# A minibinder on the sheet edge of a glutamine amidotransferase domain

The starting design is an 82-residue minibinder modelled against a glutamine amidotransferase domain-containing protein from Reticulomyxa filosa.

Target: MIKLLGIAVSGKSGRAKSGWEVGLRTLTFSADAEKKLPAIAEALSQKSGNKDKTDTNTIELNVHEFHQDQIYELPSNATILASSKKCPVEMFESEGVVLGIQGHPEFSTEYHQALIRNSLNSEFKKVFQAGLQELTINKHDNNVFQSFMRKWLKKD

Starting design: MKPYKTLEEALEAMREDKRRGLLSSDDVVVVSGEDFVDLYLPGSGIALIFRKERSGSSGLSEETFNSFPEPVRKALKFAFSQ

The two are predicted to dock like this:
Amino acid sequence: MIKLLGIAVSGKSGRAKSGWEVGLRTLTFSADAEKKLPAIAEALSQKSGNKDKTDTNTIELNVHEFHQDQIYELPSNATILASSKKCPVEMFESEGVVLGIQGHPEFSTEYHQALIRNSLNSEFKKVFQAGLQELTINKHDNNVFQSFMRKWLKKD
Amino acid sequence: MKPYKTLEEALEAMREDKRRGLLSSDDVVVVSGEDFVDLYLPGSGIALIFRKERSGSSGLSEETFNSFPEPVRKALKFAFSQ
């Protein structure tokens, strides 16, 4: 059965307050992610270069997010690469030719802060203010995302 | 109409369209680079990044192409016909 990618469009501004993901999100990468995309494993090892090679079992990266809807269905032949606490599909790939991501590894912290401030309204004020606070406290892993995504693009 | 060259250019144009009430939930922003096509869906915040094959095609199987919603299929046809 063909599954519809959940382009569940918000439809209406100010609607579902539980739907906003704003700020930094921690993505947990599956073991399948390392198998499907060896570039992910290489990039993740570069992030942990200062750490002991301990244990490791769970690989986590932080990414900027700014969205109201989430993915509910995957395209055919898709493999989930990463999830977050609120979102079971943060990244996926299919057939080695498409990579789906809800995060914004291209955002600077300053750009994301401005976007949140310019989008602030009374209905979602708490969520947007929490997102602003996250951006001052936590660090993004943009360089790690950009590194493995760039390597993935160059693979023929 | 041609796809945008960078995501930054597309986001700026999208901000202006949104301010004028011209974006709908079915809109798909198309960014085309030398070796990729990036489809950004403003409602869901998802980016779908497609590698271009040397031939310039997407390399998608028919099954996977058909599993995408119509707005995405339309955007793919537009992007890969350029």
């Amino acid at each position: 059965m063909i599954k519809l990618l959940g382009i569940a469009v918000s439809g209406k501004s100010g609607r579902a307050k539980s739907g906003w993901e704003v700020g930094l999100r921690t993505l947990t990468f599956s073991a399948d992610a390392e198998k499907k995309l060896p570039a992910i494993a290489e990039a993740l090892s570069q992030k942990s270069g200062n750490k002991d090679k301990t244990d490791t079992n769970t690989i986590e990266l932080n990414v900027h997010e700014f969205h109201q809807d989430q993915i509910y269905e995957l395209p055919s032949n898709a493999t989930i690469l990463a999830s977050s606490k609120k979102c079971p599909v943060e990244m996926f790939e299919s057939e080695g030719v498409v990579l789906g991501i809800q995060g914004h590894p291209e955002f600077s912290t300053e750009y994301h802060q401005a976007l949140i401030r310019n989008s602030l309204n009374s209905e979602f004020k708490k969520v947007f203010q929490a997102g602003l606070q996250e951006l001052t406290i936590n660090k993004h892993d943009n360089n790690v995302f950009q590194s493995f995504m760039r390597k993935w693009l160059k693979k023929d | 109409m041609k796809p945008y060259k960078t995501l930054e250019e597309a986001l700026e144009a999208m901000r202006e369209d949104k301010r004028r009430g011209l974006l709908s939930s079915d809109d798909v922003v198309v960014v085309s680079g030398e070796d990729f096509v990036d489809l950004y869906l403003p409602g869901s915040g998802i980016a779908l990044i497609f590698r271009k094959e040397r031939s310039g095609s997407s390399g998608l199987s028919e099954e996977t192409f058909n599993s995408f919603p119509e707005p995405v299929r339309k955007a793919l046809k537009f992007a890969f016909s350029q």

The binder's fourth strand extends a target sheet, with A47, I49 and R51 making backbone hydrogen bonds to target I101, L99 and V97. On one side, the binder's first helix reaches target E106 and Y111. On the other, its second helix and the preceding loop lie against target P75, S76, N77 and E95.

All structures and binding outcomes here are computed predictions, not measurements. Each design is built on the best so far, the incumbent, and compared with it.

## 1. E63Q

Binder E63, on the second helix, rests against target S76. Predicted affinity for the E63Q variant stays about the same, and the starting design remains the incumbent. The pose shifts, but glutamine keeps the contact, which suggests that it does not depend on charge.

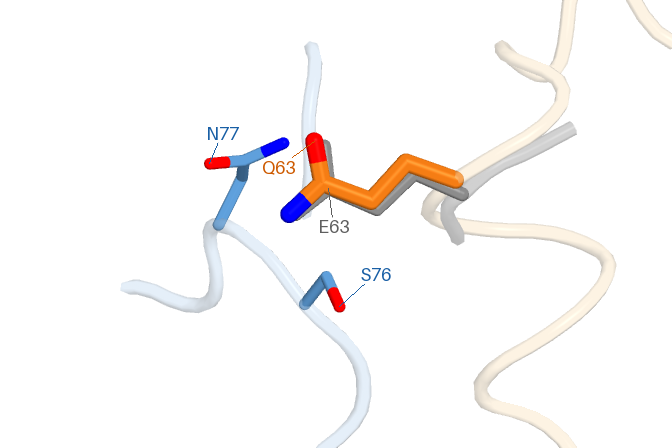
E63Q beside target S76 and N77, with the old side chain gray, the new one orange and target residues blue. Only one of the repeated predictions is pictured each time, with dashes for its possible hydrogen bonds; some don't hold up in repeat predictions, and the text doesn't count them.

## 2. F50W and R51L

On the pairing strand, F50 lies against target V98. R51, besides pairing with target V97, hydrogen-bonds to the backbone of target W152 and lies along W152, L153 and K155.

Following F50W and R51L, predicted binding falls steeply, and no reliable pose emerges. Tryptophan may be too bulky, or leucine may fail for lack of a polar tip; this pair cannot tell us which.

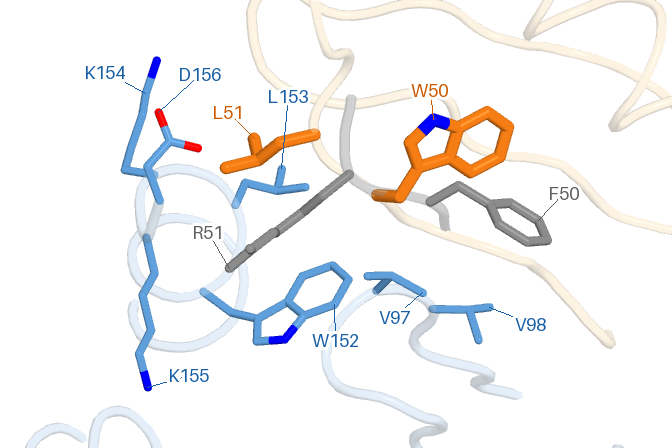
F50W and R51L, laid onto the earlier pose, near target V97, V98, W152 and L153.

## 3. A47L and L48F

Binder A47 pairs with target I101 through its backbone, and L48 touches target F92. With A47L and L48F present, the binder's modelled hold loosens.

Leucine adds packing on target I101, and phenylalanine reaches V98 as well as F92. The extra contacts do not explain the decline, though either larger side chain might strain the strand pairing.

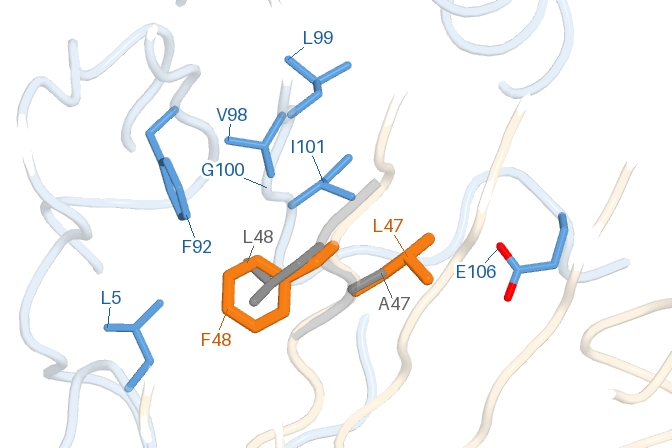
A47L and L48F among target F92, V98 and I101.

## 4. L48M

Here only L48, the residue against target F92, changes. Should the binder carry L48M, its affinity is expected to hold roughly steady, so the incumbent stays.

Methionine keeps that contact in a shifted pose. Binder L11 and I49 pick up target F107 and L153 respectively, while R51 loses target K155. A flexible hydrophobe of similar size seems an even trade.

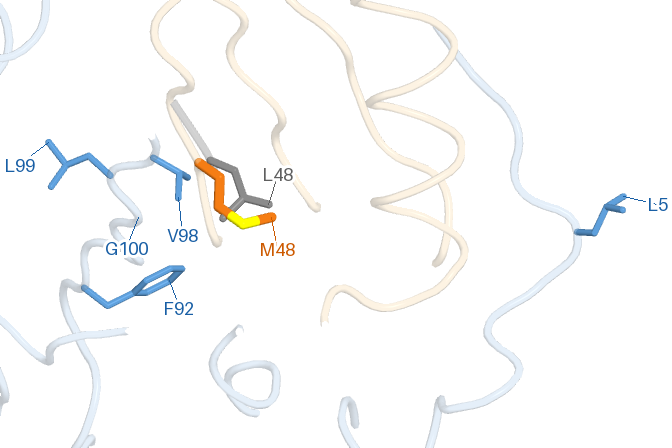
L48M with target F92, V98 and L99.

## 5. L60F

Binder L60 sits in the loop before the second helix, against target V97. The mutation is L60F, and the computed outcome is a decline in binding.

The ring only grazes target E95 and V97, the pose moves, and binder S67 stops packing against target S76. Leucine probably fits this spot better than a rigid aromatic does.

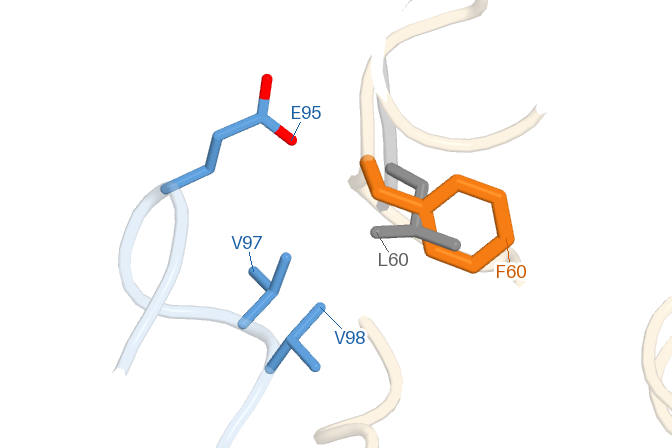
L60F near target E95, V97 and V98.

## 6. R51M

This design changes only R51, which bridges target V97 and the W152 region. Predicted affinity for the R51M variant drops sharply, leaving no trustworthy pose.

Methionine is long and flexible but cannot donate a side-chain hydrogen bond, so hydrophobic length alone appears insufficient. Losing arginine could also account for the result in design 2.

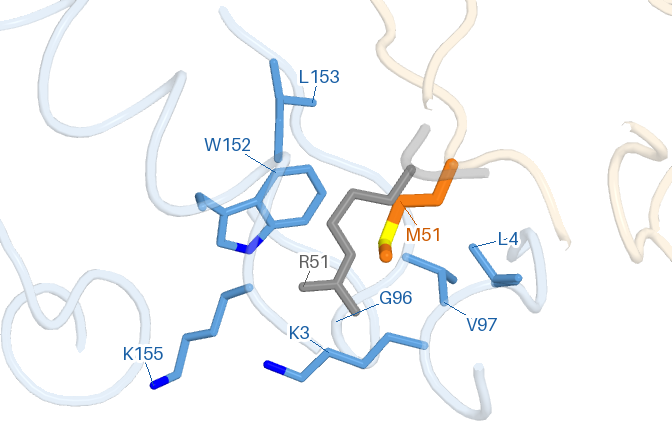
R51M near target V97, W152, L153 and K155.

## 7. K18M and A47I

K18, on the binder's first helix, has no lasting target contact, and A47 offers only its backbone pairing with target I101. Following K18M and A47I, predicted binding is enhanced, and this design becomes the incumbent.

Methionine settles on target F107 and L115, and isoleucine packs against I101. As the pose adjusts, binder G45 extends the strand pairing to target G103, R19 reaches target N118, and I49 meets target M149. Both mutations plausibly bury hydrophobic surface, and β-branched isoleucine suits a strand, but the credit cannot be divided here.

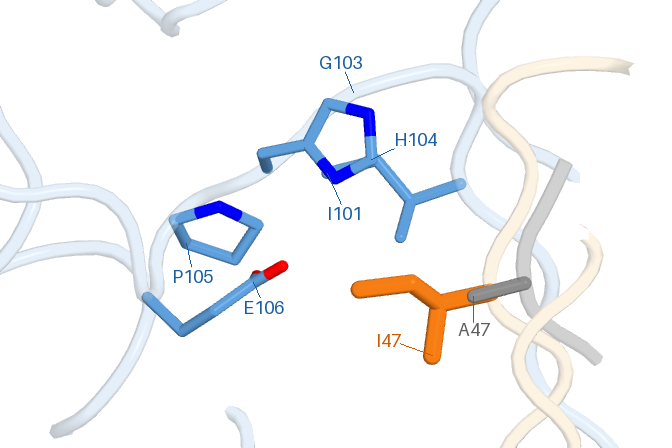
A47I with target I101, G103 and H104.

## 8. I47T and R51Y

Binder I47 pairs with and packs against target I101. R51 now hydrogen-bonds to the backbone of target G96, keeping its V97 pairing and its packing around W152. With I47T and R51Y in place, the predicted hold loosens drastically.

No dependable pose is found. Threonine gives up hydrophobic surface, and tyrosine replaces a flexible donor with a stiff ring. Design 6 makes position 51 the suspect, without clearing threonine.

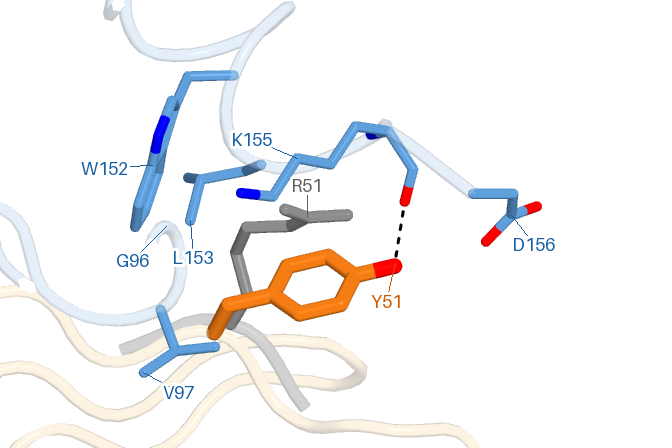
R51Y near target G96, V97, W152 and L153.

## 9. R19Q and R51Q

Binder R19 lies against target L115 and N118, while R51 spans target G96, V97 and the W152 region. Should the binder carry R19Q and R51Q, its predicted affinity barely moves, and the incumbent stands.

Q19 keeps the packing and adds a backbone hydrogen bond to target S119. Q51 keeps its pairing and packing and hydrogen-bonds to the backbone of target W152, though binder I47 loses its packing on target I101. Position 51 can apparently do without a charge if a suitable polar tip remains, although R19Q might mask a cost.

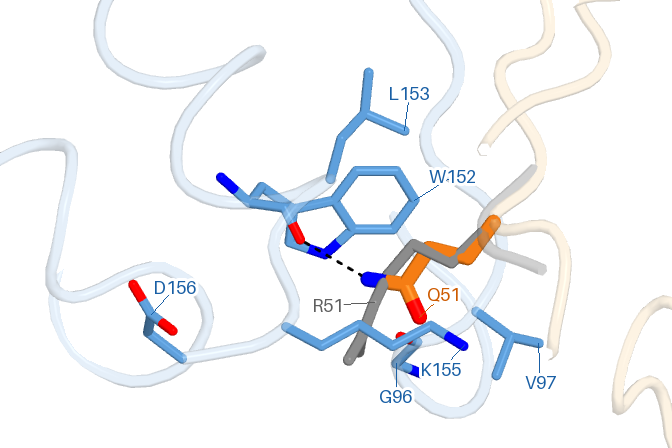
R51Q with target G96, V97, W152 and K155.

## 10. L7Q

On the binder's first helix, L7 rests against target E106. The mutation is L7Q, and the computed outcome is an improvement, making this the incumbent.

Glutamine still touches E106. The pose shifts, bringing binder P69 onto target A8, while I49 leaves target L153 and F68 leaves target V98. An amide may be a better neighbor for a carboxylate than leucine is, but no new hydrogen bond explains the gain.

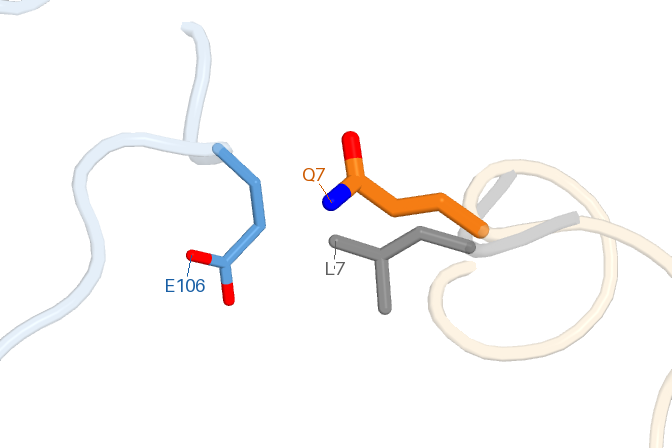
L7Q beside target E106.

## 11. R15L

Further along that helix, R15 lies on target Y111. Predicted affinity for the R15L variant is essentially unchanged, and the mutation is not kept.

Leucine covers target Y111, A114 and L115, but the pairing of binder G45 with target G103 goes, as do the contacts of Q7 with target E106 and P69 with target A8. The local gain may be cancelled elsewhere.

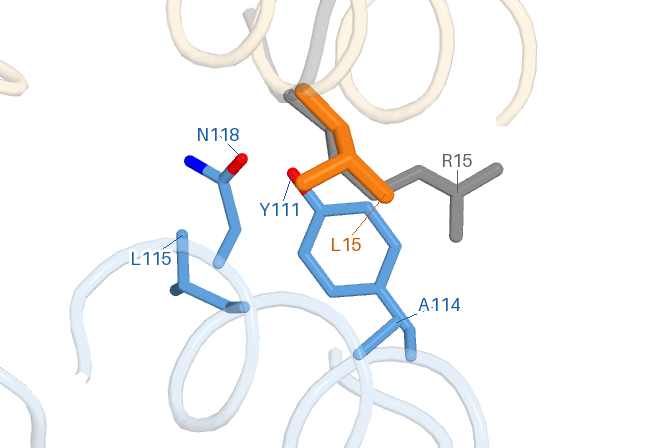
R15L against target Y111, A114 and L115.

## 12. S67I

S67, on the binder's second helix, touches target P75 and S76 and hydrogen-bonds to the S76 backbone. Following S67I, predicted binding is reduced.

Isoleucine retains only P75. The binder repositions, with Q7 and L11 losing contacts to target E106, F107 and Y111 while other contacts form. Serine's small hydroxyl likely secures this helix in a way a bulky hydrophobe cannot.

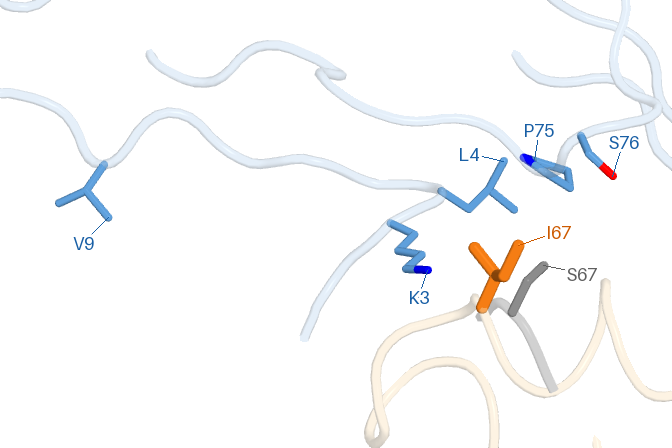
S67I near target P75 and S76.

## 13. R51K

In the incumbent, R51 hydrogen-bonds to the backbones of target G96 and W152 and pairs with V97. Once R51K is present, the modelled hold loosens.

Lysine keeps those bonds and adds one to the backbone of target K155, so the local contacts offer little explanation. Further away, binder Q7 and P69 lose target E106 and A8. Charge alone seems insufficient; perhaps the planar tips of arginine and glutamine fit better.

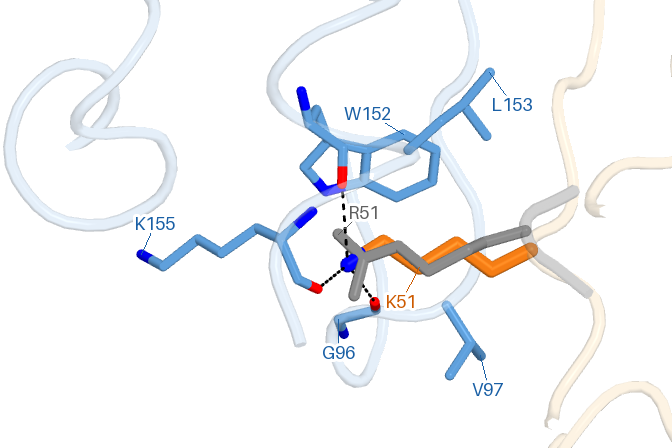
R51K with target G96, V97, W152 and K155.

## 14. Q7K and I47A

Binder Q7 touches target E106, and I47, still paired with target I101, now packs on H104. Should the binder carry Q7K and I47A, its affinity is expected to fall.

Lysine forms a salt bridge with target E106, but alanine loses H104, which binder Y40 picks up in a shifted pose. G45 no longer pairs with target G103, and I49 leaves target M149. Whatever the salt bridge contributes, it seems not to offset a less well seated strand.

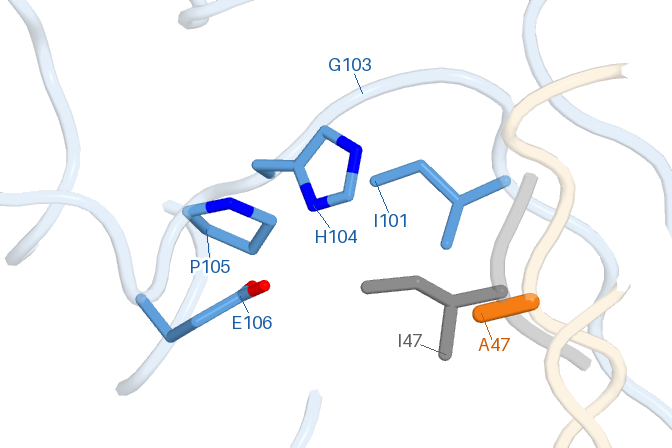
I47A near target I101, G103 and H104.

## 15. E63K

Binder E63 still rests on target S76. The mutation E63K reverses its charge, and the computed outcome is no real change, so the incumbent remains. Lysine makes the same contact. Together with design 1, this suggests a position indifferent to charge.

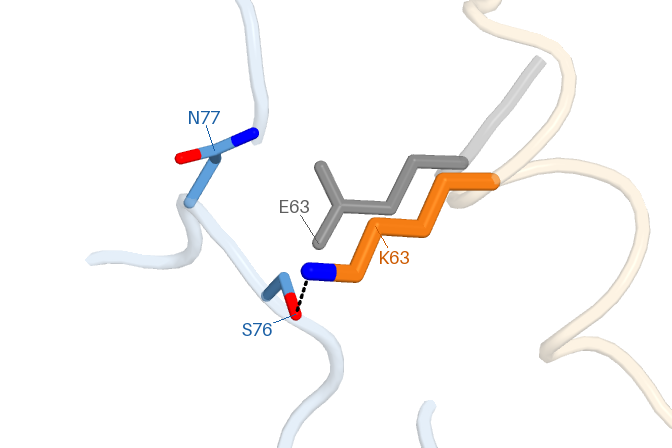
E63K beside target S76 and N77.

## 16. Y40E and R51K

Y40, on the binder's third strand, packs against target E106, and R51 bonds to the backbones of target G96, V97 and W152. Predicted affinity for the Y40E and R51K variant goes far down.

K51 behaves as in design 13, but E40 finds no stable contact. The pose shifts, and binder Q7 and L11 lose contacts with target E106, F107 and Y111. Since R51K alone costs less, Y40E probably adds to the damage by removing the ring and placing an acid near E106.

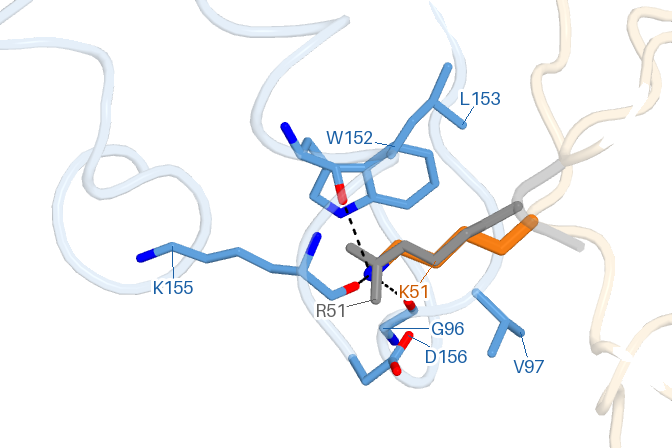
R51K with target G96, V97, W152 and L153.

## 17. I47A

This time only I47, which pairs with target I101 and packs on H104, is changed. Following I47A, predicted binding is weaker.

The backbone bond to I101 survives, but the H104 contact goes, and binder G45 again loses its pairing with target G103. This isolates a contribution from isoleucine, which likely steadies this end of the strand. It could also account for design 14 without implicating Q7K.

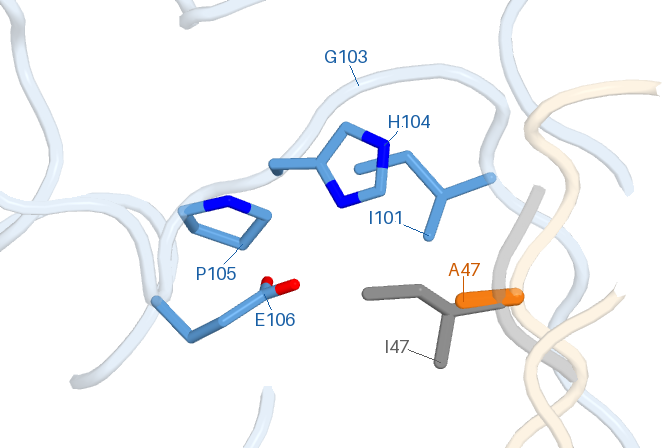
I47A with target I101, G103 and H104.

## 18. S25I and I49V

Binder S25, in a loop, touches target I2, while I49 pairs with target L99 and packs on M149. With S25I and I49V present, the predicted hold slackens.

I25 moves to target L5. Valine keeps the pairing but no longer reaches M149, and binder Q7 loses target E106. The shorter strand side chain is a plausible cause, though neither mutation is tested alone.

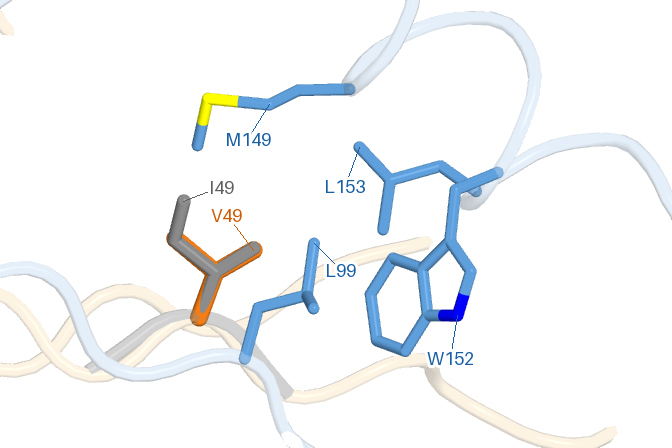
I49V near target L99, M149, W152 and L153.

## What this target wants

The overall best is design 10, which carries L7Q, K18M and A47I and is predicted to bind far better than the start.

Final design: MKPYKTQEEALEAMREDMRRGLLSSDDVVVVSGEDFVDLYLPGSGIILIFRKERSGSSGLSEETFNSFPEPVRKALKFAFSQ

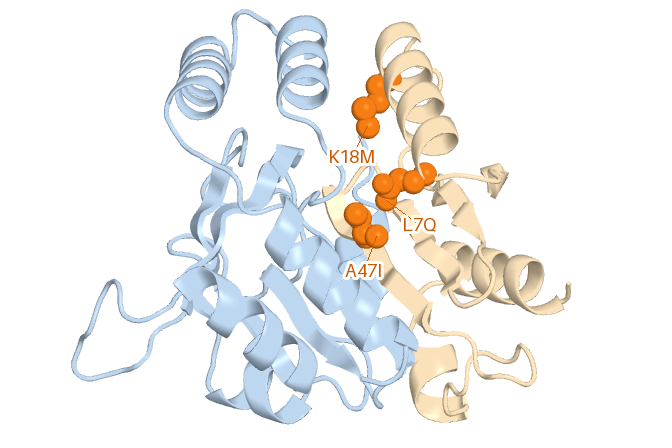
The final complex, with the target pale blue, the binder pale orange and side chains that differ from the start as orange spheres.

The predictions favor a binder strand, G45 to R51, paired along target V97 to G103. Isoleucine does better than alanine at 47, leucine or methionine serves at 48, and isoleucine at 49 reaches target M149. Position 51 is especially sensitive and favors arginine, bonding to the target backbone around G96 and W152. Glutamine is tolerated there alongside R19Q, lysine is worse, and every design with a hydrophobic or aromatic replacement loses a reliable pose.

On the flanks, the predictions favor glutamine over leucine at binder position 7 and keeping Y40, both beside target E106, with binder L11 against target F107 and Y111. M18 is carried forward, but its own contribution is untested. Leucine at 60 suits target V97, and serine at 67 suits the target S76 backbone. Binder positions 15 and 63 accept the substitutions tried.

The changes to avoid are a bulky hydrophobe at binder position 60 or 67, a nonpolar tip at 51, trimming 47 to alanine and, probably, an acid at 40. Extra contacts alone do not reliably improve predicted binding.